# Reshaping a Minibinder for a ChsH2 OB-Fold Domain

A proline just past the end of an exposed β-strand is the landmark of this binding site, flanked by nonpolar side chains and arginines. It belongs to a ChsH2 C-terminal OB-fold domain-containing protein from *Pseudoteredinibacter*, of which the sequence below may be a single domain. All structures and binding outcomes here are computed predictions, not laboratory measurements.

Target: MVGQSINGHGPWAEYQQRLNAGQFCIQQGGNGDYFFYPRVNVPAQGGTDWQWVEASGRASIYSLSRIPQRPERGGDYYVAIVELAEGPRLMSQLRLNLDAQPQIGDSVLAIIEQKEDADALLVFQHGEVA

Starting minibinder, 94 residues: GELVLETELNVEFIVDGKDYSIEVEVELEIDEDDALYDKEEFLRTMMEAFEEKAKYKLEKLKDIELSEEQLEEILSMFDEPIQMIFDEFMKSLQ

Structure prediction before any mutation:
């Protein structure tokens, strides 16, 4: 669920606003731990002692899947669970350059795909950027 | 035609203070209508496929002897990643 919250406000909406503005932000609790996906309370500890921080965008592939999809819906695509340098893991689509052969453990970089009439999408790039 | 789901998962664990990892690769040929008809059975099929491959990989590790409790703990580490992949695949069918 992207950017939705009760009353249209909250951590998801704030995350999406920052992403639309070109910033990939994650939350850091007062204890110094990072967490993602956006939420009101610090995981396990509870409470609202956290702040937005801009993530480095550096991550590594933790898992890799080729998801089958009918050709009329766009065909097969790749997703990965990535582990951010800051620690949190998240699932994202994977963008590949020509001749890229992704493997678990490979480095990837966050890319924000801006869209004219829609919310920006966070993806991760593998391989050489043309 | 038929759909093919291909997934690689890496699982890291510690036994007796030593670090280990296994990489499990599963390829499933899927009838789209069957998967949509019984989603719980399809998820079970995914879990079983990964469990079978994981047990095979663990059996090949040298210098390690796992209790039944340790084996169960390691196998449970696949639950969340597989659920995430399953959810993504089900969305792709919609």
């Amino acid at each position: 669920m992207v950017g939705q919250s009760i009353n249209g406000h909250g951590p998801w909406a704030e995350y999406q606003q920052r992403l639309n503005a070109g910033q990939f932000c994650i939350q850091q609790g007062g204890n110094g731990d990072y967490f993602f996906y956006p939420r009101v309370n610090v995981p396990a500890q509870g409470g609202t002692d956290w702040q937005w921080v801009e993530a480095s965008g550096r991550a590594s592939i933790y898992s890799l899947s080729r998801i089958p999809q009918r050709p009329e819906r766009g065909g097969d695509y790749y997703v990965a669970i990535v582990e951010l340098a800051e620690g949190p893991r998240l699932m994202s689509q994977l963008r590949l350059n020509l001749d890229a052969q992704p493997q678990i453990g490979d480095s990837v970089l966050a890319i924000i795909e801006q869209k004219e009439d829609a919310d920006a999408l966070l993806v991760f790039q593998h391989g050489e950027v043309a | 035609g038929e759909l093919v789901l291909e997934t690689e998962l890496n699982v890291e664990f510690i036994v007796d203070g030593k670090d280990y990892s296994i990489e499990v690769e599963v390829e499933l040929e899927i009838d789209e209508d069957d998967a949509l008809y019984d989603k719980e059975e399809f998820l079970r099929t995914m879990m079983e496929a990964f469990e079978e491959k994981a047990k095979y990989k663990l059996e090949k590790l040298k210098d390690i002897e796992l209790s039944e409790e340790q084996l169960e703990e390691i196998l449970s580490m696949f639950d969340e990643p597989i659920q995430m992949i399953f959810d993504e695949f089900m969305k792709s069918l919609q």

The binder's first strand pairs with the target strand running from Y62 to I67, placing binder L3 and L5 against the proline, P68. The binder's third helix covers target Y77, V79, I81 and M91. Each candidate is built on the current lead, initially this design, and compared with it.

## Candidate 1

Three substitutions, L to F at position 3, L to K at position 5 and E to A at position 32, greatly reduce predicted binding. In the current lead, both leucines touch target P68, L5 also meets target I67, and E32 forms a salt bridge with target R70. The candidate cannot be placed reliably, so its contacts are unknown. A charge on a nonpolar patch and a missing salt bridge are both plausible causes. The starting design stays.

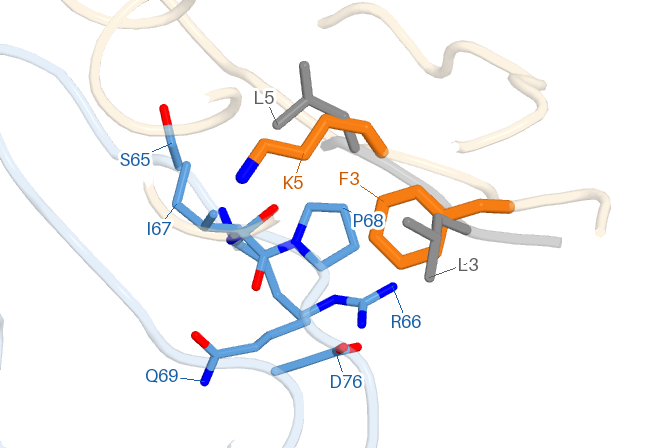
L to K at position 5 and L to F at position 3, laid onto the earlier pose near target I67 and P68, with old side chains gray, new ones orange and target residues blue. Each close-up shows one of several predicted models, with close polar atoms joined by dashes; the text follows the consensus of the predictions, so the two can differ.

## Candidate 2

With L to W at position 5, V to M at position 11 and E to M at position 32, the design is expected to be a much weaker binder and is dropped. No dependable binding arrangement emerges. Binder V11 only grazes target Y62, but tryptophan may be too bulky for leucine's place beside target I67 and P68, and methionine cannot form a salt bridge.

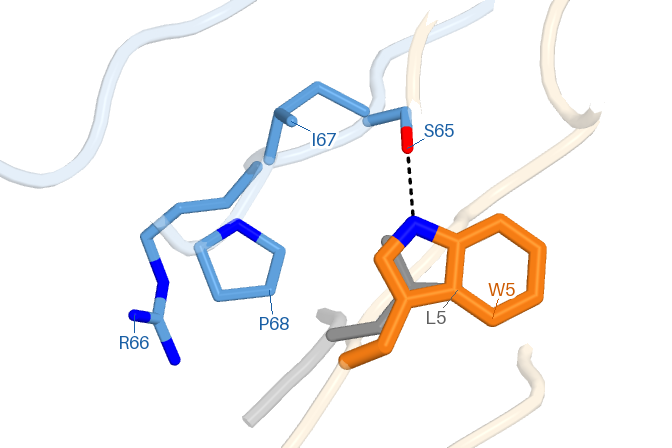
L to W at position 5, near target I67 and P68.

## Candidate 3

Combining V to N at position 4, E to Q at position 32 and S to K at position 92 is computed to be highly unfavorable. Beforehand, V4 brushes target R66 and P68, and S92 rests against target Y77; afterward, the binder's placement is uncertain. Every candidate so far removes E32, suggesting that its charge matters, although none isolates it. The current lead stands.

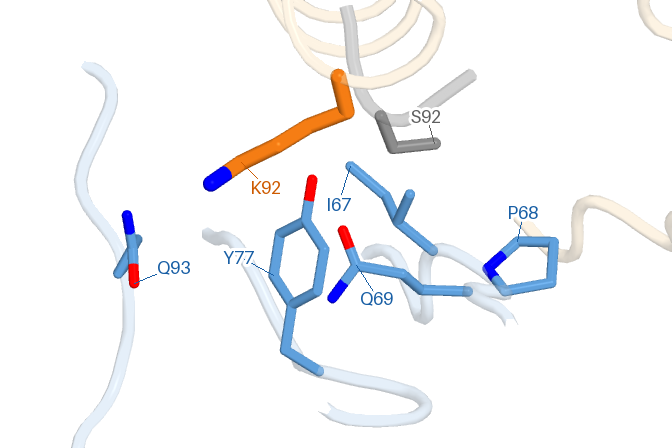
S to K at position 92, near target P68 and Y77.

## Candidate 4

A single substitution, I to V at position 85, improves predicted binding. This third-helix isoleucine only skims target S65 and M91, whereas valine settles against S65. Elsewhere, binder P81 meets target I81, binder N10 leans on target Y62, and binder E12 gains a salt bridge to target R89. The smaller side chain probably lets the helix seat more closely. This becomes the current lead.

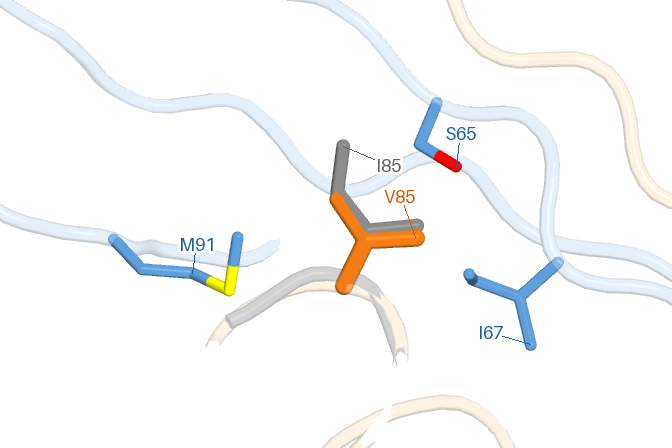
I to V at position 85, with target S65, I67 and M91.

## Candidate 5

The design carrying E to K at position 8, E to A at position 12 and F to H at position 50 comes out ahead in the prediction. K8 preserves the backbone hydrogen bond to target L64 and contact with target I104. A12 trades side-chain contacts with target Y62 and R89 for a backbone hydrogen bond to Y62. Position 50, in the second helix, has no lasting target contact either way.

Binder N10 gains a backbone hydrogen bond to target S63 and binder F89 reaches target I67, while binder T7 loses target S65. No single substitution can be credited, and all three are carried forward.

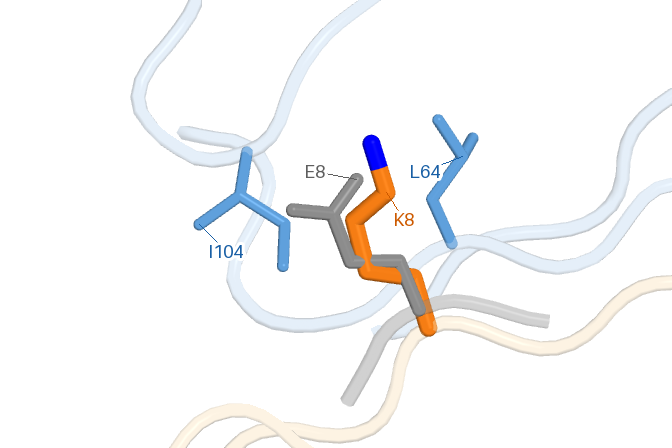
E to K at position 8, beside target L64 and I104.

## Candidate 6

Changing L to Y at position 9 and N to S at position 10 is expected to hurt badly. Tyrosine presses against target S63, which leucine only brushes. Serine touches target I104 but gives up asparagine's contacts with target Y62 and S63, and binder A12 loses its bond to Y62. This end of the strand appears to loosen, and neither substitution is kept.

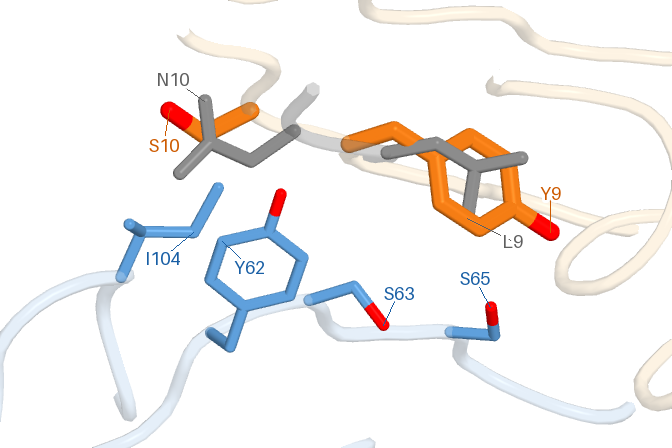
L to Y at position 9 and N to S at position 10, near target Y62, S63 and I104.

## Candidate 7

After N to Q at position 10 and E to V at position 23, predicted binding is improved. Glutamine retains asparagine's contacts and adds a hydrogen bond to the backbone of target Y62, plausibly through its longer reach. On the second strand, valine lies against target I104 as glutamate does, but offers a nonpolar partner. Either could contribute, and both enter the current lead.

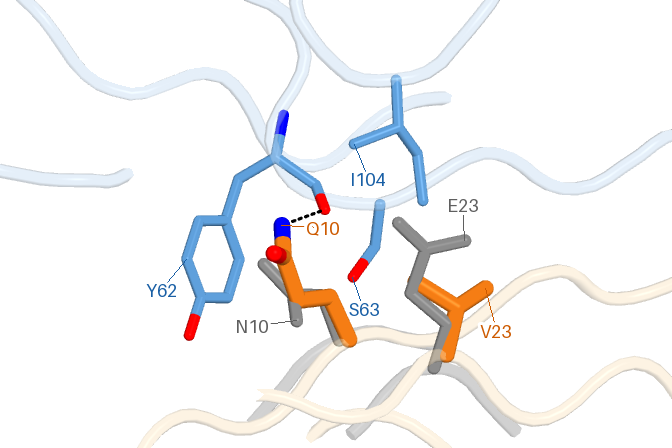
N to Q at position 10 and E to V at position 23, with target Y62, S63 and I104.

## Candidate 8

Together, V to S at position 11, V to A at position 23 and E to D at position 88 are computed to be unfavorable. Position 11 still just grazes target Y62, but alanine falls short of target I104. Aspartate keeps its hydrogen bonding and packing with target Y77 while losing glutamate's contacts with target I67 and V79. Shorter side chains seem to leave nonpolar surface uncovered, and the candidate is discarded.

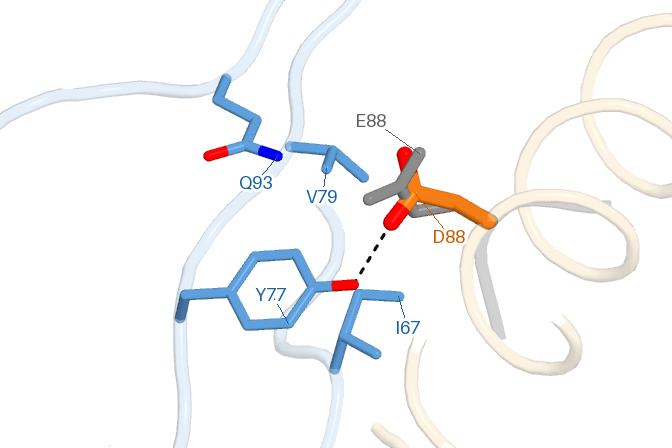
E to D at position 88, among target I67, Y77 and V79.

## Candidate 9

Substituting V to T at position 4, V to L at position 26 and P to Q at position 81 leaves predicted binding essentially unchanged. Position 4 stays peripheral, and position 26 has no steady target partner. Glutamine preserves proline's contact with target I81 and adds a hydrogen bond to target S63, without evident net benefit. The current lead is retained.

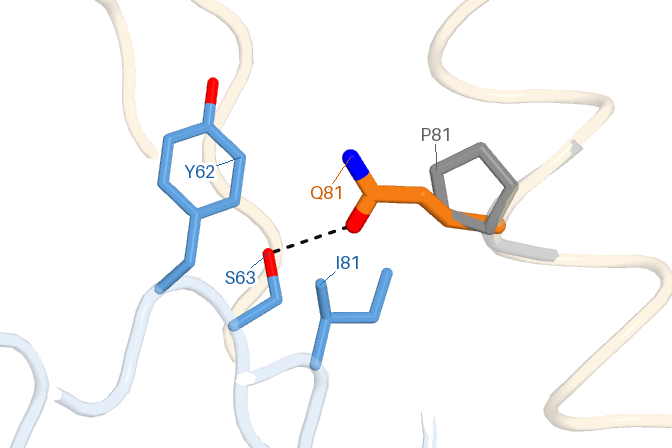
P to Q at position 81, near target Y62, S63 and I81.

## Candidate 10

Pairing V to T at position 4 with I to L at position 64 puts the design far behind in the prediction. Threonine skims target R66 and P68 as valine does, and binder position 64, in a loop, makes no steady contact. Yet the binder shifts, losing Q10's bond to the target Y62 backbone and E88's packing against target Y77. Contacts at the substituted positions do not explain this. The pair is rejected.

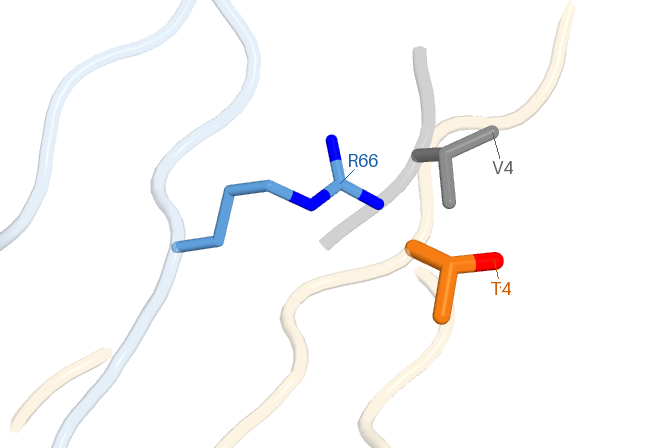
V to T at position 4, beside target R66.

## Candidate 11

With L to F at position 3, V to T at position 4 and P to Q at position 81, the candidate comes out about level in the prediction. Phenylalanine keeps target P68 and reaches R70, threonine remains marginal, and glutamine again bonds to target S63. Extra contacts need not strengthen predicted binding, and the current lead stays.

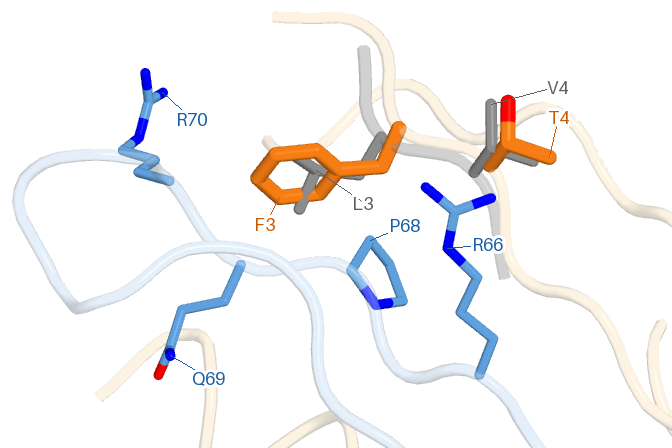
L to F at position 3 and V to T at position 4, near target R66, P68 and R70.

## Candidate 12

Alone, L to F at position 3 is computed to be neutral and is not adopted. The ring extends leucine's contact with target P68 to Q69 and R70, perhaps over a loop too exposed to reward it. This tolerance points toward position 5 or 32 as the trouble in candidate 1, though the background differs.

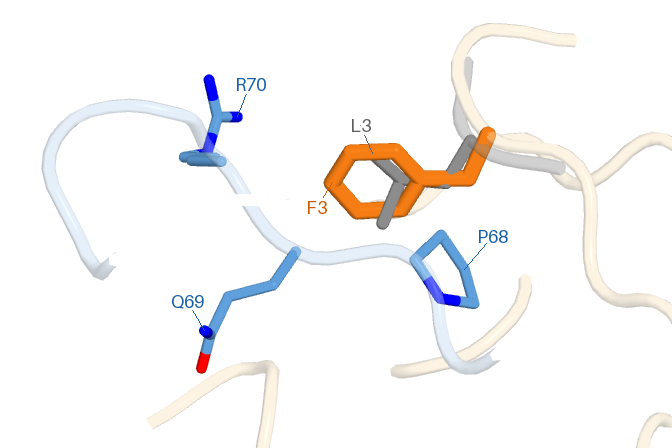
L to F at position 3, with target P68, Q69 and R70.

## Candidate 13

The combination of L to F at position 3, P to Q at position 81 and D to N at position 87 is expected neither to help nor to hurt. F3 and Q81 again add contacts with the target loop and target S63, respectively. Neither residue at position 87, in the third helix, steadily engages the target. Nothing is carried forward.

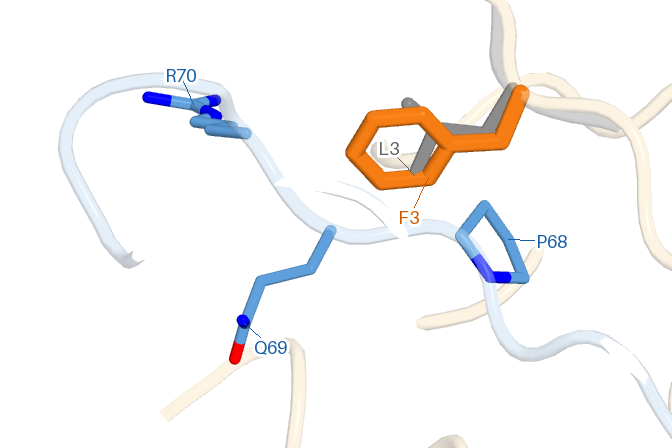
L to F at position 3, beside target P68 through R70.

## Candidate 14

Changing E to Y at position 6, L to N at position 9 and A to G at position 12 sharply reduces predicted binding. Tyrosine keeps backbone pairing and packing with target R66 but forfeits the salt bridge. N9 gains a hydrogen bond to target S63, while Q10 loses its own and the binder shifts. Glycine, like alanine, hardly meets target Y62 but may make the strand more flexible. These effects cannot be separated, and the current lead holds.

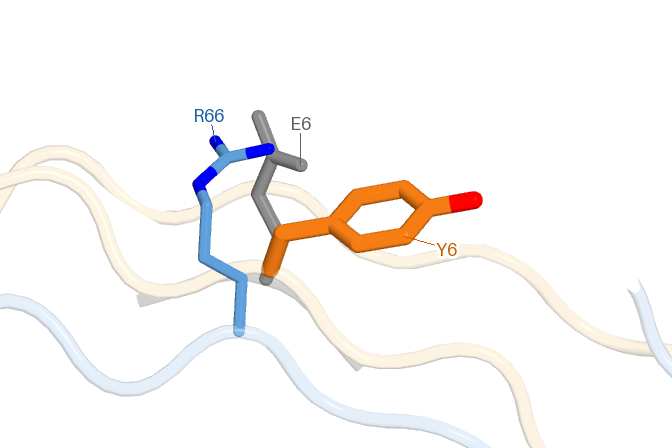
E to Y at position 6, beside target R66.

## Candidate 15

For L to F at position 3 with I to V at position 14, predicted binding is much the same. Phenylalanine again spans target P68 to R70, while position 14, farther along the first strand, has no stable target contact before or after. Neither is kept.

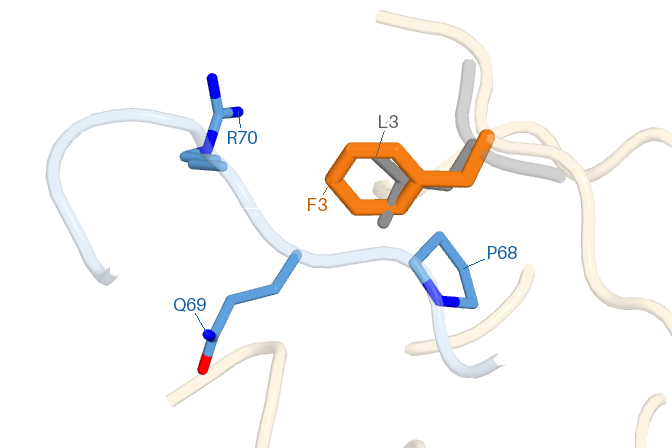
L to F at position 3, near target P68, Q69 and R70.

## Candidate 16

Joining V to T at position 4 with I to V at position 14 is computed to make little difference, so the current lead remains. Contacts at both positions are unaltered. Threonine's repeated tolerance suggests that candidate 10 suffers from its substitution at position 64, alone or in combination.

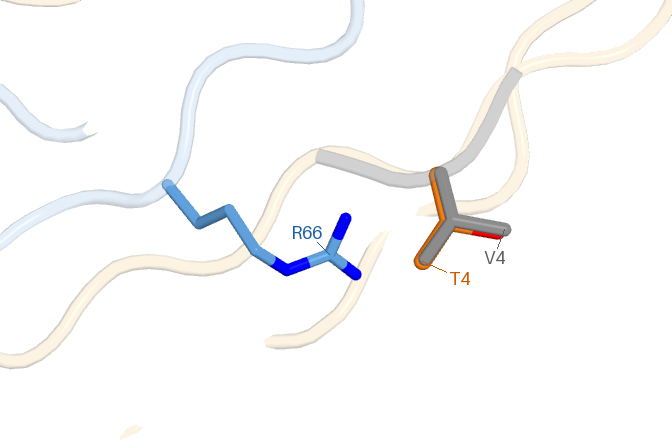
V to T at position 4, next to target R66.

## What the target wants from a binder

The best design is candidate 7, expected to be a far stronger binder than the start. It accumulates K8, Q10, A12, V23, H50 and V85.

Final sequence: GELVLETKLQVAFIVDGKDYSIVVEVELEIDEDDALYDKEEFLRTMMEAHEEKAKYKLEKLKDIELSEEQLEEILSMFDEPIQMVFDEFMKSLQ

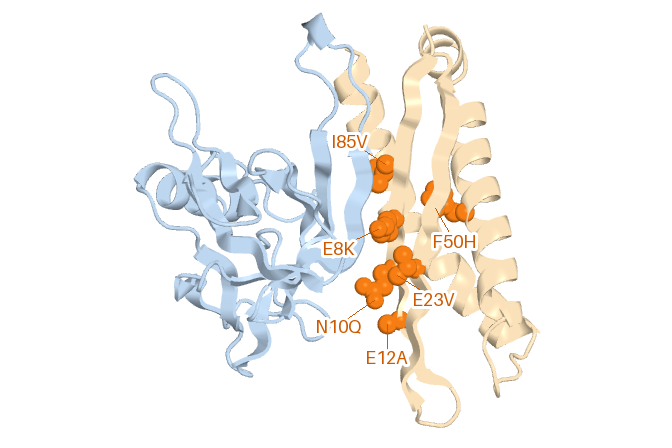
The final complex, with the target pale blue, the binder pale orange and side chains that differ from the start as orange spheres.

The predictions favor a binder strand paired with the backbone of target L64 and R66. At one end, nonpolar residues at positions 3 and 5 cover target P68; at the other, glutamine at position 10 bonds to target Y62 and S63, with valine at position 23 against target I104. On the third helix, they favor compact valine at position 85 and glutamate at position 88, long enough to span target I67, Y77 and V79.

Glutamates at positions 6 and 32, facing target R66 and R70, appear worth keeping. Although the evidence comes from combined substitutions, the predictions argue against removing those charges, putting charge or great bulk at position 5, or shortening the side chains at positions 10, 23 and 88.